# Designing a minibinder against a MarR-type helix-turn-helix protein

The target is an HTH marR-type domain-containing protein from Alphaproteobacteria, or possibly one domain of it.

Target sequence: MSTSEKHTIILDDFIPYRLAILAKAVGTSLSKTYESQVGITNQQWRTLFSIARKANCSASYVVTHAALDKVQVSRALTGLIDIGLVVRKYDNLDRRNSVLNLTVEGWKTYREIALKAEKFEKKLLESLNQEETQFLNIIVNKLMIRTQELEILAKK

The site considered here is mostly helical and includes target residues F49, A52 to A55, W107 and Y110, along with a stretch from Q134 to K156. The binder has 90 residues.

Starting design: MKRQLETLKVREKHIKNGRDIYDALFQSKSDLEGFKDKFNFMKEAGASKEELEQFKKDYKEQKKFYKKLVEKYKDNPEYLKELEKLKKLQ

Computed backbone of the complex, before any changes:
Amino acid sequence: MSTSEKHTIILDDFIPYRLAILAKAVGTSLSKTYESQVGITNQQWRTLFSIARKANCSASYVVTHAALDKVQVSRALTGLIDIGLVVRKYDNLDRRNSVLNLTVEGWKTYREIALKAEKFEKKLLESLNQEETQFLNIIVNKLMIRTQELEILAKK
Amino acid sequence: MKRQLETLKVREKHIKNGRDIYDALFQSKSDLEGFKDKFNFMKEAGASKEELEQFKKDYKEQKKFYKKLVEKYKDNPEYLKELEKLKKLQ
């Protein structure tokens, strides 16, 4: 800093930090609606949800779309397969490649949690009026697009 | 689906520059992508016939709105300027 004024990031006003704290608080509250009754963890739920969204998906797809690292996804998949919610099938052309699908019980579990998640979202958003909800969606979308652009710029 | 379209309508009301136009068109197109996967997902998740038909209707309405946005803004100078900036990054 060679300017006449020093820049200090105050964490309470730092938007990336505030977003991280909010996401953690919301996720923790959401997971309490299903964890003890359904018997799966937040990471297992996020993995299950990602597989539900795309039939015959790879583990790499799940890493990207569940916002989990490879170790977390591997552990979640193992647990989900062990309790019969996910099935893994190997590609006939390359046995090191596998695809993932939900079982019948996996879909039943997904639907049970989805109902709880929908109720939680309604309660969460009750603190916002209609205009606030609409702008929240707009802001989230704009920041997602901009973040992707900044990642591209950083590589150049 | 209904929330996505309402959000896009609010976006259009608040467009102030070429960047806002770009973001609105990008999001409108993105919201339409994956219709087949989303439809199949709803079937597997247990959606009723009525819910599936409503999803199809919502998709048609969103597609119509996207086409209106494209036609309204495709030749807008501020939008075209934003597209030029993005091409230089590639």

All structures and binding outcomes described here are computed predictions rather than measurements. Each round mutates the working design, meaning the best design so far, and is compared with it.

## Round 1: F41→N

What does F41→N do in the binder's helix 2? Predicted binding is essentially unchanged. Neither version can be placed reliably on the target, so there are no contacts to compare, and F41 stays.

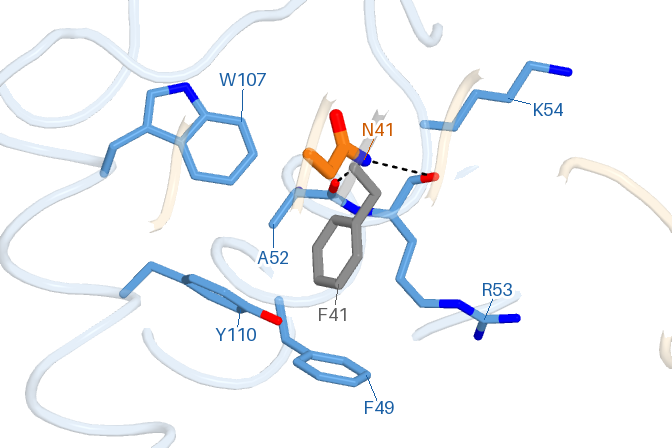
F41→N, with the old side chain gray, the new one orange, and target residues including F49, W107 and Y110 blue. Dashes in these pictures mark polar contacts in a single prediction; the text goes by what most predictions agree on, which may be fewer bonds.

## Round 2: R11→Q

How does the binder respond to R11→Q in helix 1? Predicted affinity rises sharply, and the mutation is kept. The previously uncertain placement becomes defined, with Q11 resting against target I138. A shorter, neutral side chain may suit this hydrophobic neighbor better than arginine does.

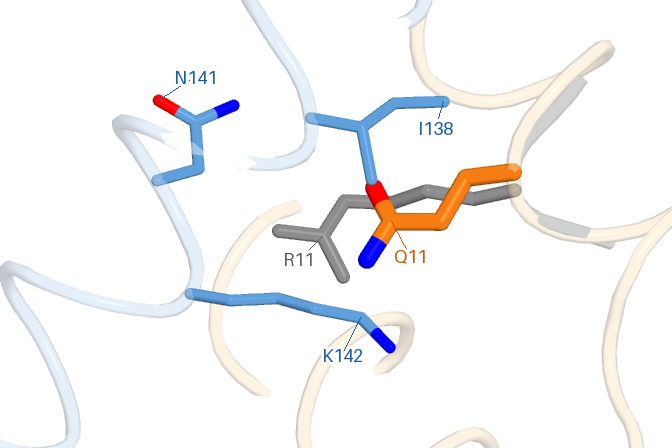
R11→Q beside target I138, N141 and K142.

## Round 3: E44→R

What follows from E44→R in helix 2? It is predicted to improve binding and joins the working design. Glutamate lies against target W107; arginine keeps that contact, reaches A55 and hydrogen-bonds to the backbone of A52 and R53. Binder F41 also gains contact with W107. Arginine's length and hydrogen-bond donors probably explain the benefit.

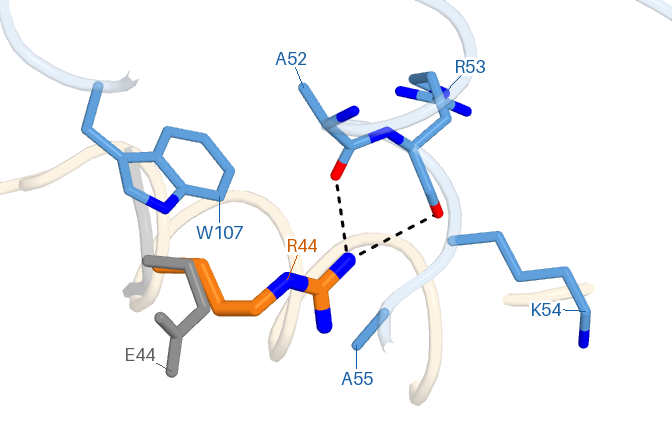
E44→R with target A52, R53, A55 and W107.

## Round 4: E6→M and R19→E

How do E6→M in helix 1 and R19→E in helix 2 fare together? Predicted binding is greatly reduced, and both are dropped. M6 settles against target Q134, which E6 only grazes. Binder R19 forms a salt bridge with target E149 while close to the like-charged R146; E19 pairs with R146 instead. These plausible contacts do not explain the loss, and neither mutation can be blamed alone.

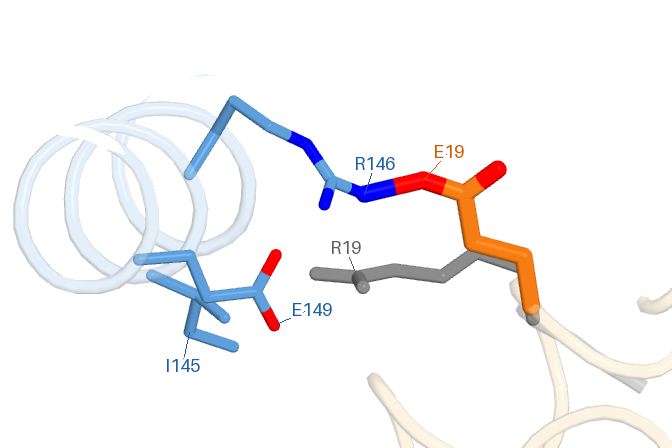
R19→E near target I145, R146 and E149.

## Round 5: R19→M and F41→T

What about R19→M with F41→T, both in helix 2? The pair is predicted to impair binding and is discarded. M19 touches target R146 but gives up the E149 salt bridge. Binder F41 nestles among target A52, R53, W107 and Y110, whereas T41 only contacts W107 and hydrogen-bonds to the A52 backbone. Losing the charge pair, the broad aromatic surface or both could be responsible.

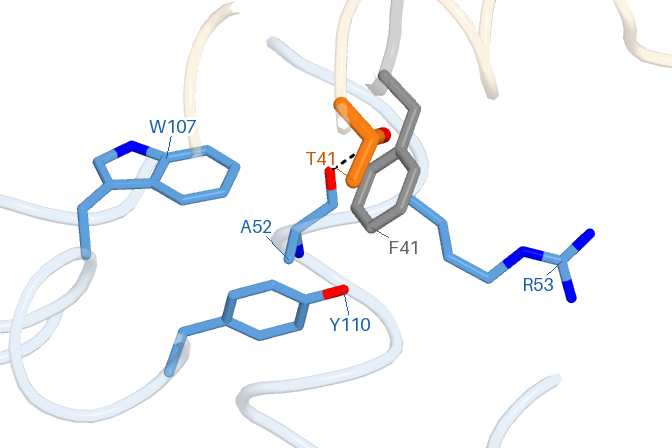
F41→T among target A52, R53, W107 and Y110.

## Round 6: D23→A and R44→E

What happens when helix 2 carries D23→A and R44→E? Predicted affinity falls steeply, so neither is kept. A23 still touches target K142 but loses aspartate's salt bridge to it and the contact with I145. E44 undoes round 3, retaining only target W107. Elsewhere, binder D37 pairs with target K54, and binder R19 no longer crowds target R146, apparently without compensating.

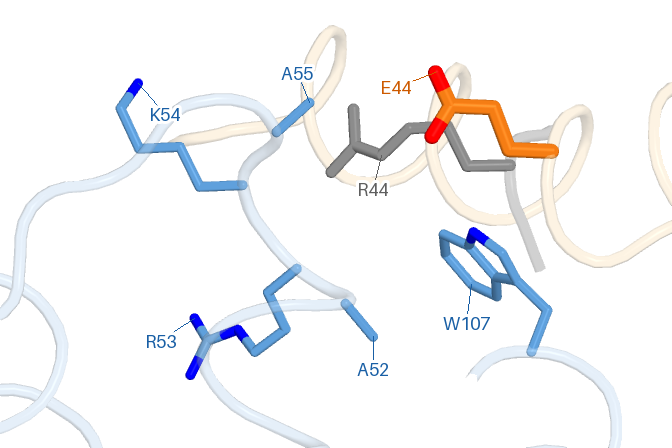
R44→E facing target A52 to A55 and W107.

## Round 7: F26→K

Does F26→K in helix 2 make a difference? It is predicted to be neutral, and the working design stands. Both side chains lean on target I145, suggesting that lysine's hydrocarbon stem can substitute for the ring.

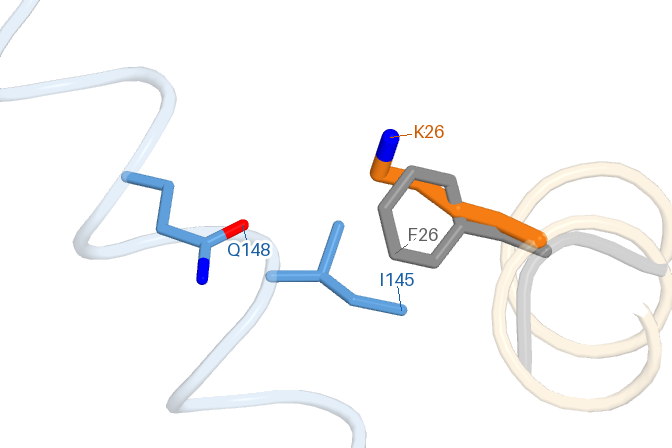
F26→K beside target I145 and Q148.

## Round 8: Q27→R

What is the effect of Q27→R in helix 2? It is predicted to diminish binding and is set aside. Either residue contacts target N141, but binder D23 loses touch with target I145. The longer, charged side chain may disturb the local fit.

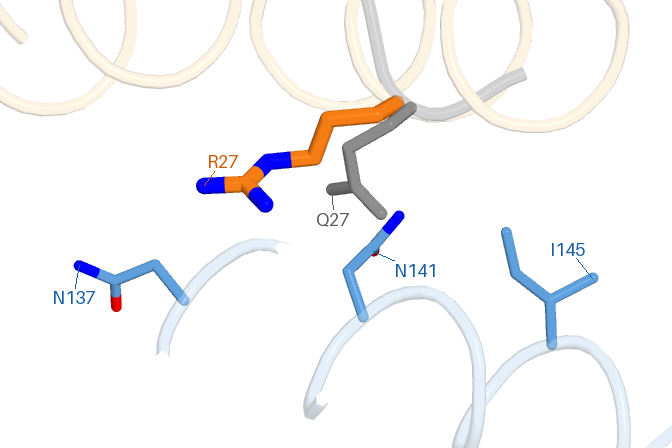
Q27→R with target N137, N141 and I145.

## Round 9: R44→I

How does R44→I play out in helix 2? Predicted binding is reduced, and R44 stays. Isoleucine meets target W107 but loses A55, and its side chain cannot form arginine's hydrogen bonds, a likely cost. Binder A45 also leaves W107, although binder L89 gains contact with target I152.

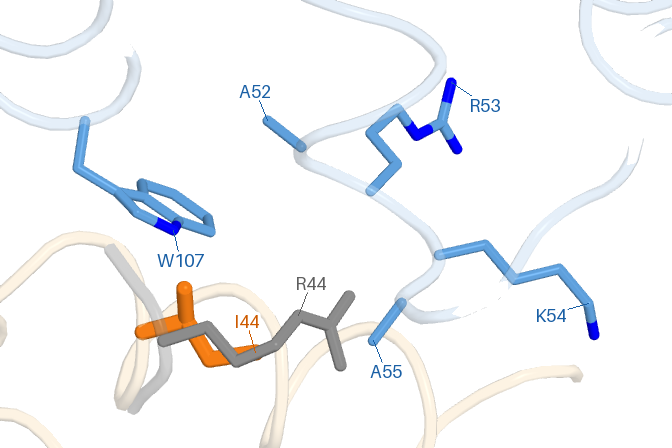
R44→I near target A52, R53, A55 and W107.

## Round 10: D23→V

What does D23→V do in helix 2? Predicted affinity falls, so aspartate is retained. Valine preserves the contacts with target K142 and I145 but lacks the salt bridge to K142, which suggests that the negative charge matters here.

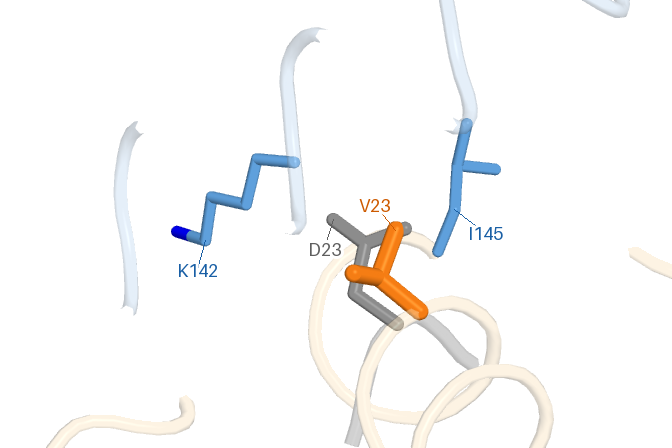
D23→V beside target K142 and I145.

## Round 11: E78→A

Does E78→A in helix 4 matter? Predicted binding is about the same, and the mutation is not adopted. This fits a position where neither residue makes lasting contact with the target.

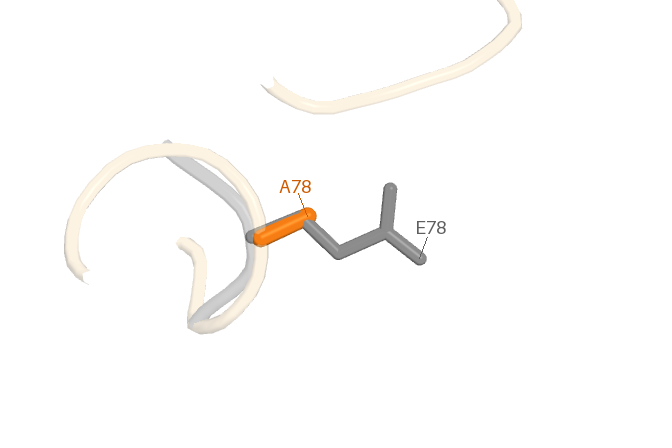
E78→A, with no target residue near enough to draw.

## Round 12: Y22→H

What comes of Y22→H in helix 2? The swap is predicted to be neutral, and Y22 remains. Both rings only brush target I145 and E149, so there is probably little to gain or lose.

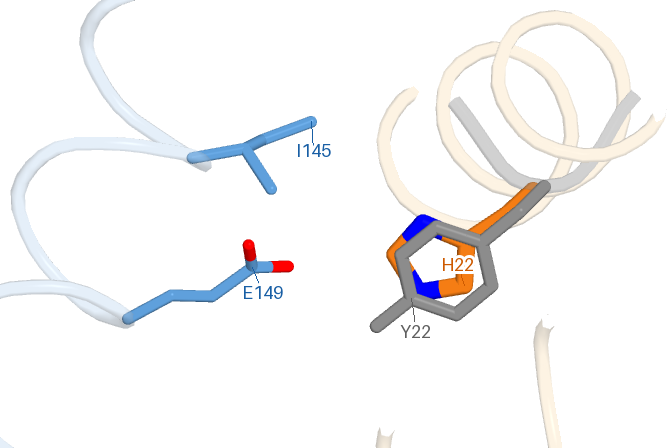
Y22→H near target I145 and E149.

## Round 13: D20→F and R44→Y

How does helix 2 respond to D20→F and R44→Y? The combination is predicted to be strongly deleterious and is rejected. D20 forms a salt bridge with target K142, which F20 scarcely reaches. Y44 keeps target W107 but forfeits A55 and the backbone hydrogen bonds, while binder A45 loses W107. Both mutations remove polar interactions, and their shares cannot be separated.

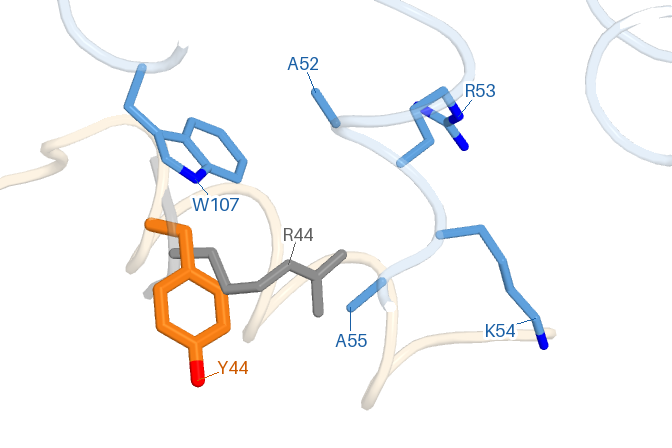
R44→Y with target A52 to A55 and W107.

## Round 14: Y22→N and D23→A

What if the helix 2 neighbors change together, Y22→N and D23→A? Predicted affinity falls a long way, and neither is carried forward. N22 loses tyrosine's faint contact with target I145, while A23 only skims K142 and I145, without a salt bridge. The missing charge echoes round 10, though N22 may also contribute.

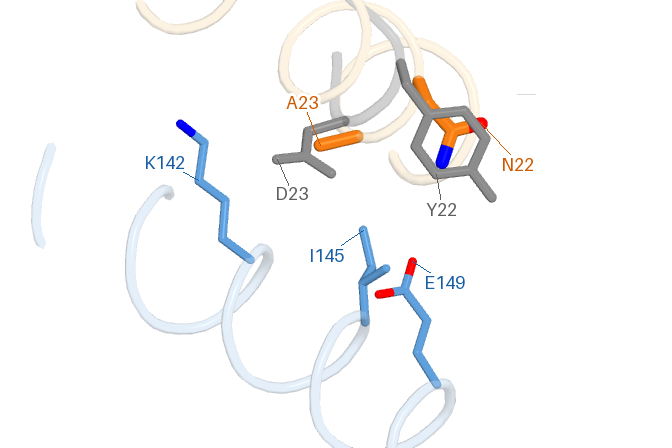
Y22→N and D23→A near target K142, I145 and E149.

## Round 15: D23→L and F26→V

Where do D23→L and F26→V in helix 2 lead? They are predicted to impair binding, leaving the working design as it is. L23 still meets target K142 and I145, and V26 still meets I145. However, the salt bridge from position 23 disappears, a plausible cause, as does the contact between binder A45 and target W107. Neither mutation is tested alone.

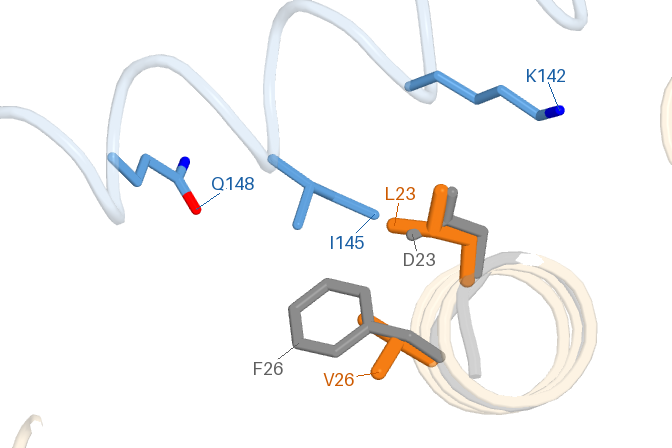
D23→L and F26→V with target K142, I145 and Q148.

## Round 16: L89→I

What changes with L89→I in helix 4? Predicted binding holds roughly steady, and L89 stays. Both isomers sit against target L153 and hydrogen-bond to K156 through the binder's backbone, an interaction that need not depend on side-chain shape.

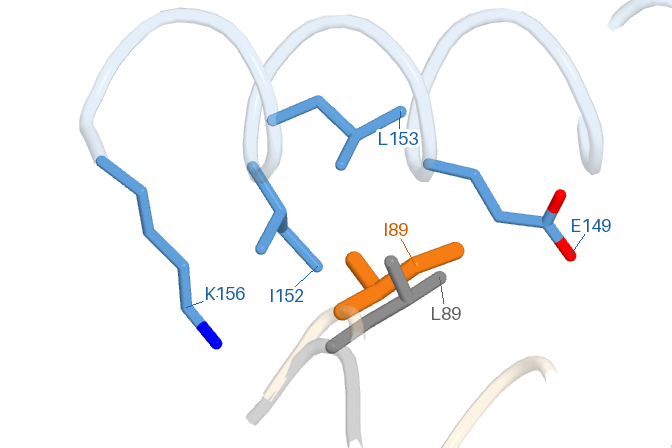
L89→I among target E149, I152, L153 and K156.

## Round 17: F26→K and G34→Q

What results from F26→K with G34→Q in helix 2? The pair is predicted to boost binding, and both are kept. K26 contacts target I145 as F26 does, and neither G34 nor Q34 steadily touches the target. Binder D37 gains a salt bridge with target R53, while binder R44 comes near that same positive residue and binder D23 loses target I145.

Since F26→K alone is neutral, the gain seems to need G34→Q, by itself or in combination. Glutamine favors helices more than glycine does and may steady helix 2.

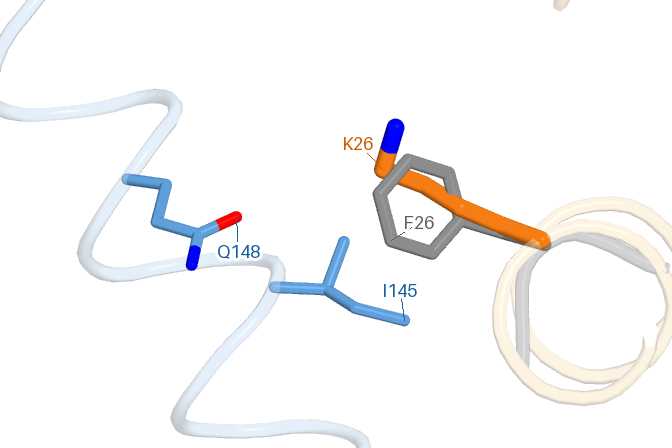
F26→K near target I145 and Q148.

## The final design

The best design carries R11→Q, F26→K, G34→Q and E44→R. Its predicted binding is greatly improved over the start, and its interface is modelled with confidence.

Final sequence: MKRQLETLKVQEKHIKNGRDIYDALKQSKSDLEQFKDKFNFMKRAGASKEELEQFKKDYKEQKKFYKKLVEKYKDNPEYLKELEKLKKLQ

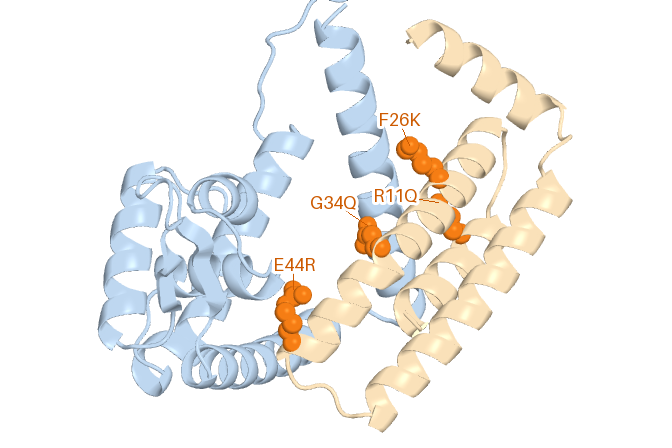
The whole final complex, with the target pale blue, the binder pale orange and side chains that differ from the start as orange spheres.

## What this target wants from a binder

Around target W107, the predictions favor arginine at binder position 44, where it can hydrogen-bond to the backbone of target A52 and R53. Nearby, binder F41 spreads its ring across target F49, A52, R53, W107 and Y110, though its contribution to this interface is not isolated. Binder D37 supplies an acidic partner for R53.

Along the target's Q134 to K156 stretch, they favor glutamine over arginine at binder position 11, against target I138, and acidic residues at 20 and 23, facing target K142. The evidence is most direct for D23, although only D20 shows that salt bridge in the final model. Binder R19 pairs with target E149, and either leucine or isoleucine at 89 suits target L153. Binder positions 22, 26 and 78 tolerate some change, and Q34 with K26 is favored.

The predictions argue against glutamate or isoleucine at binder position 44, nonpolar residues at 23 and arginine at 27. Paired mutations also counsel caution about tyrosine at 44 and about replacing R19, D20 or F41. At 23 and 44 especially, hydrophobic contact appears to be a poor substitute for a well-placed polar group.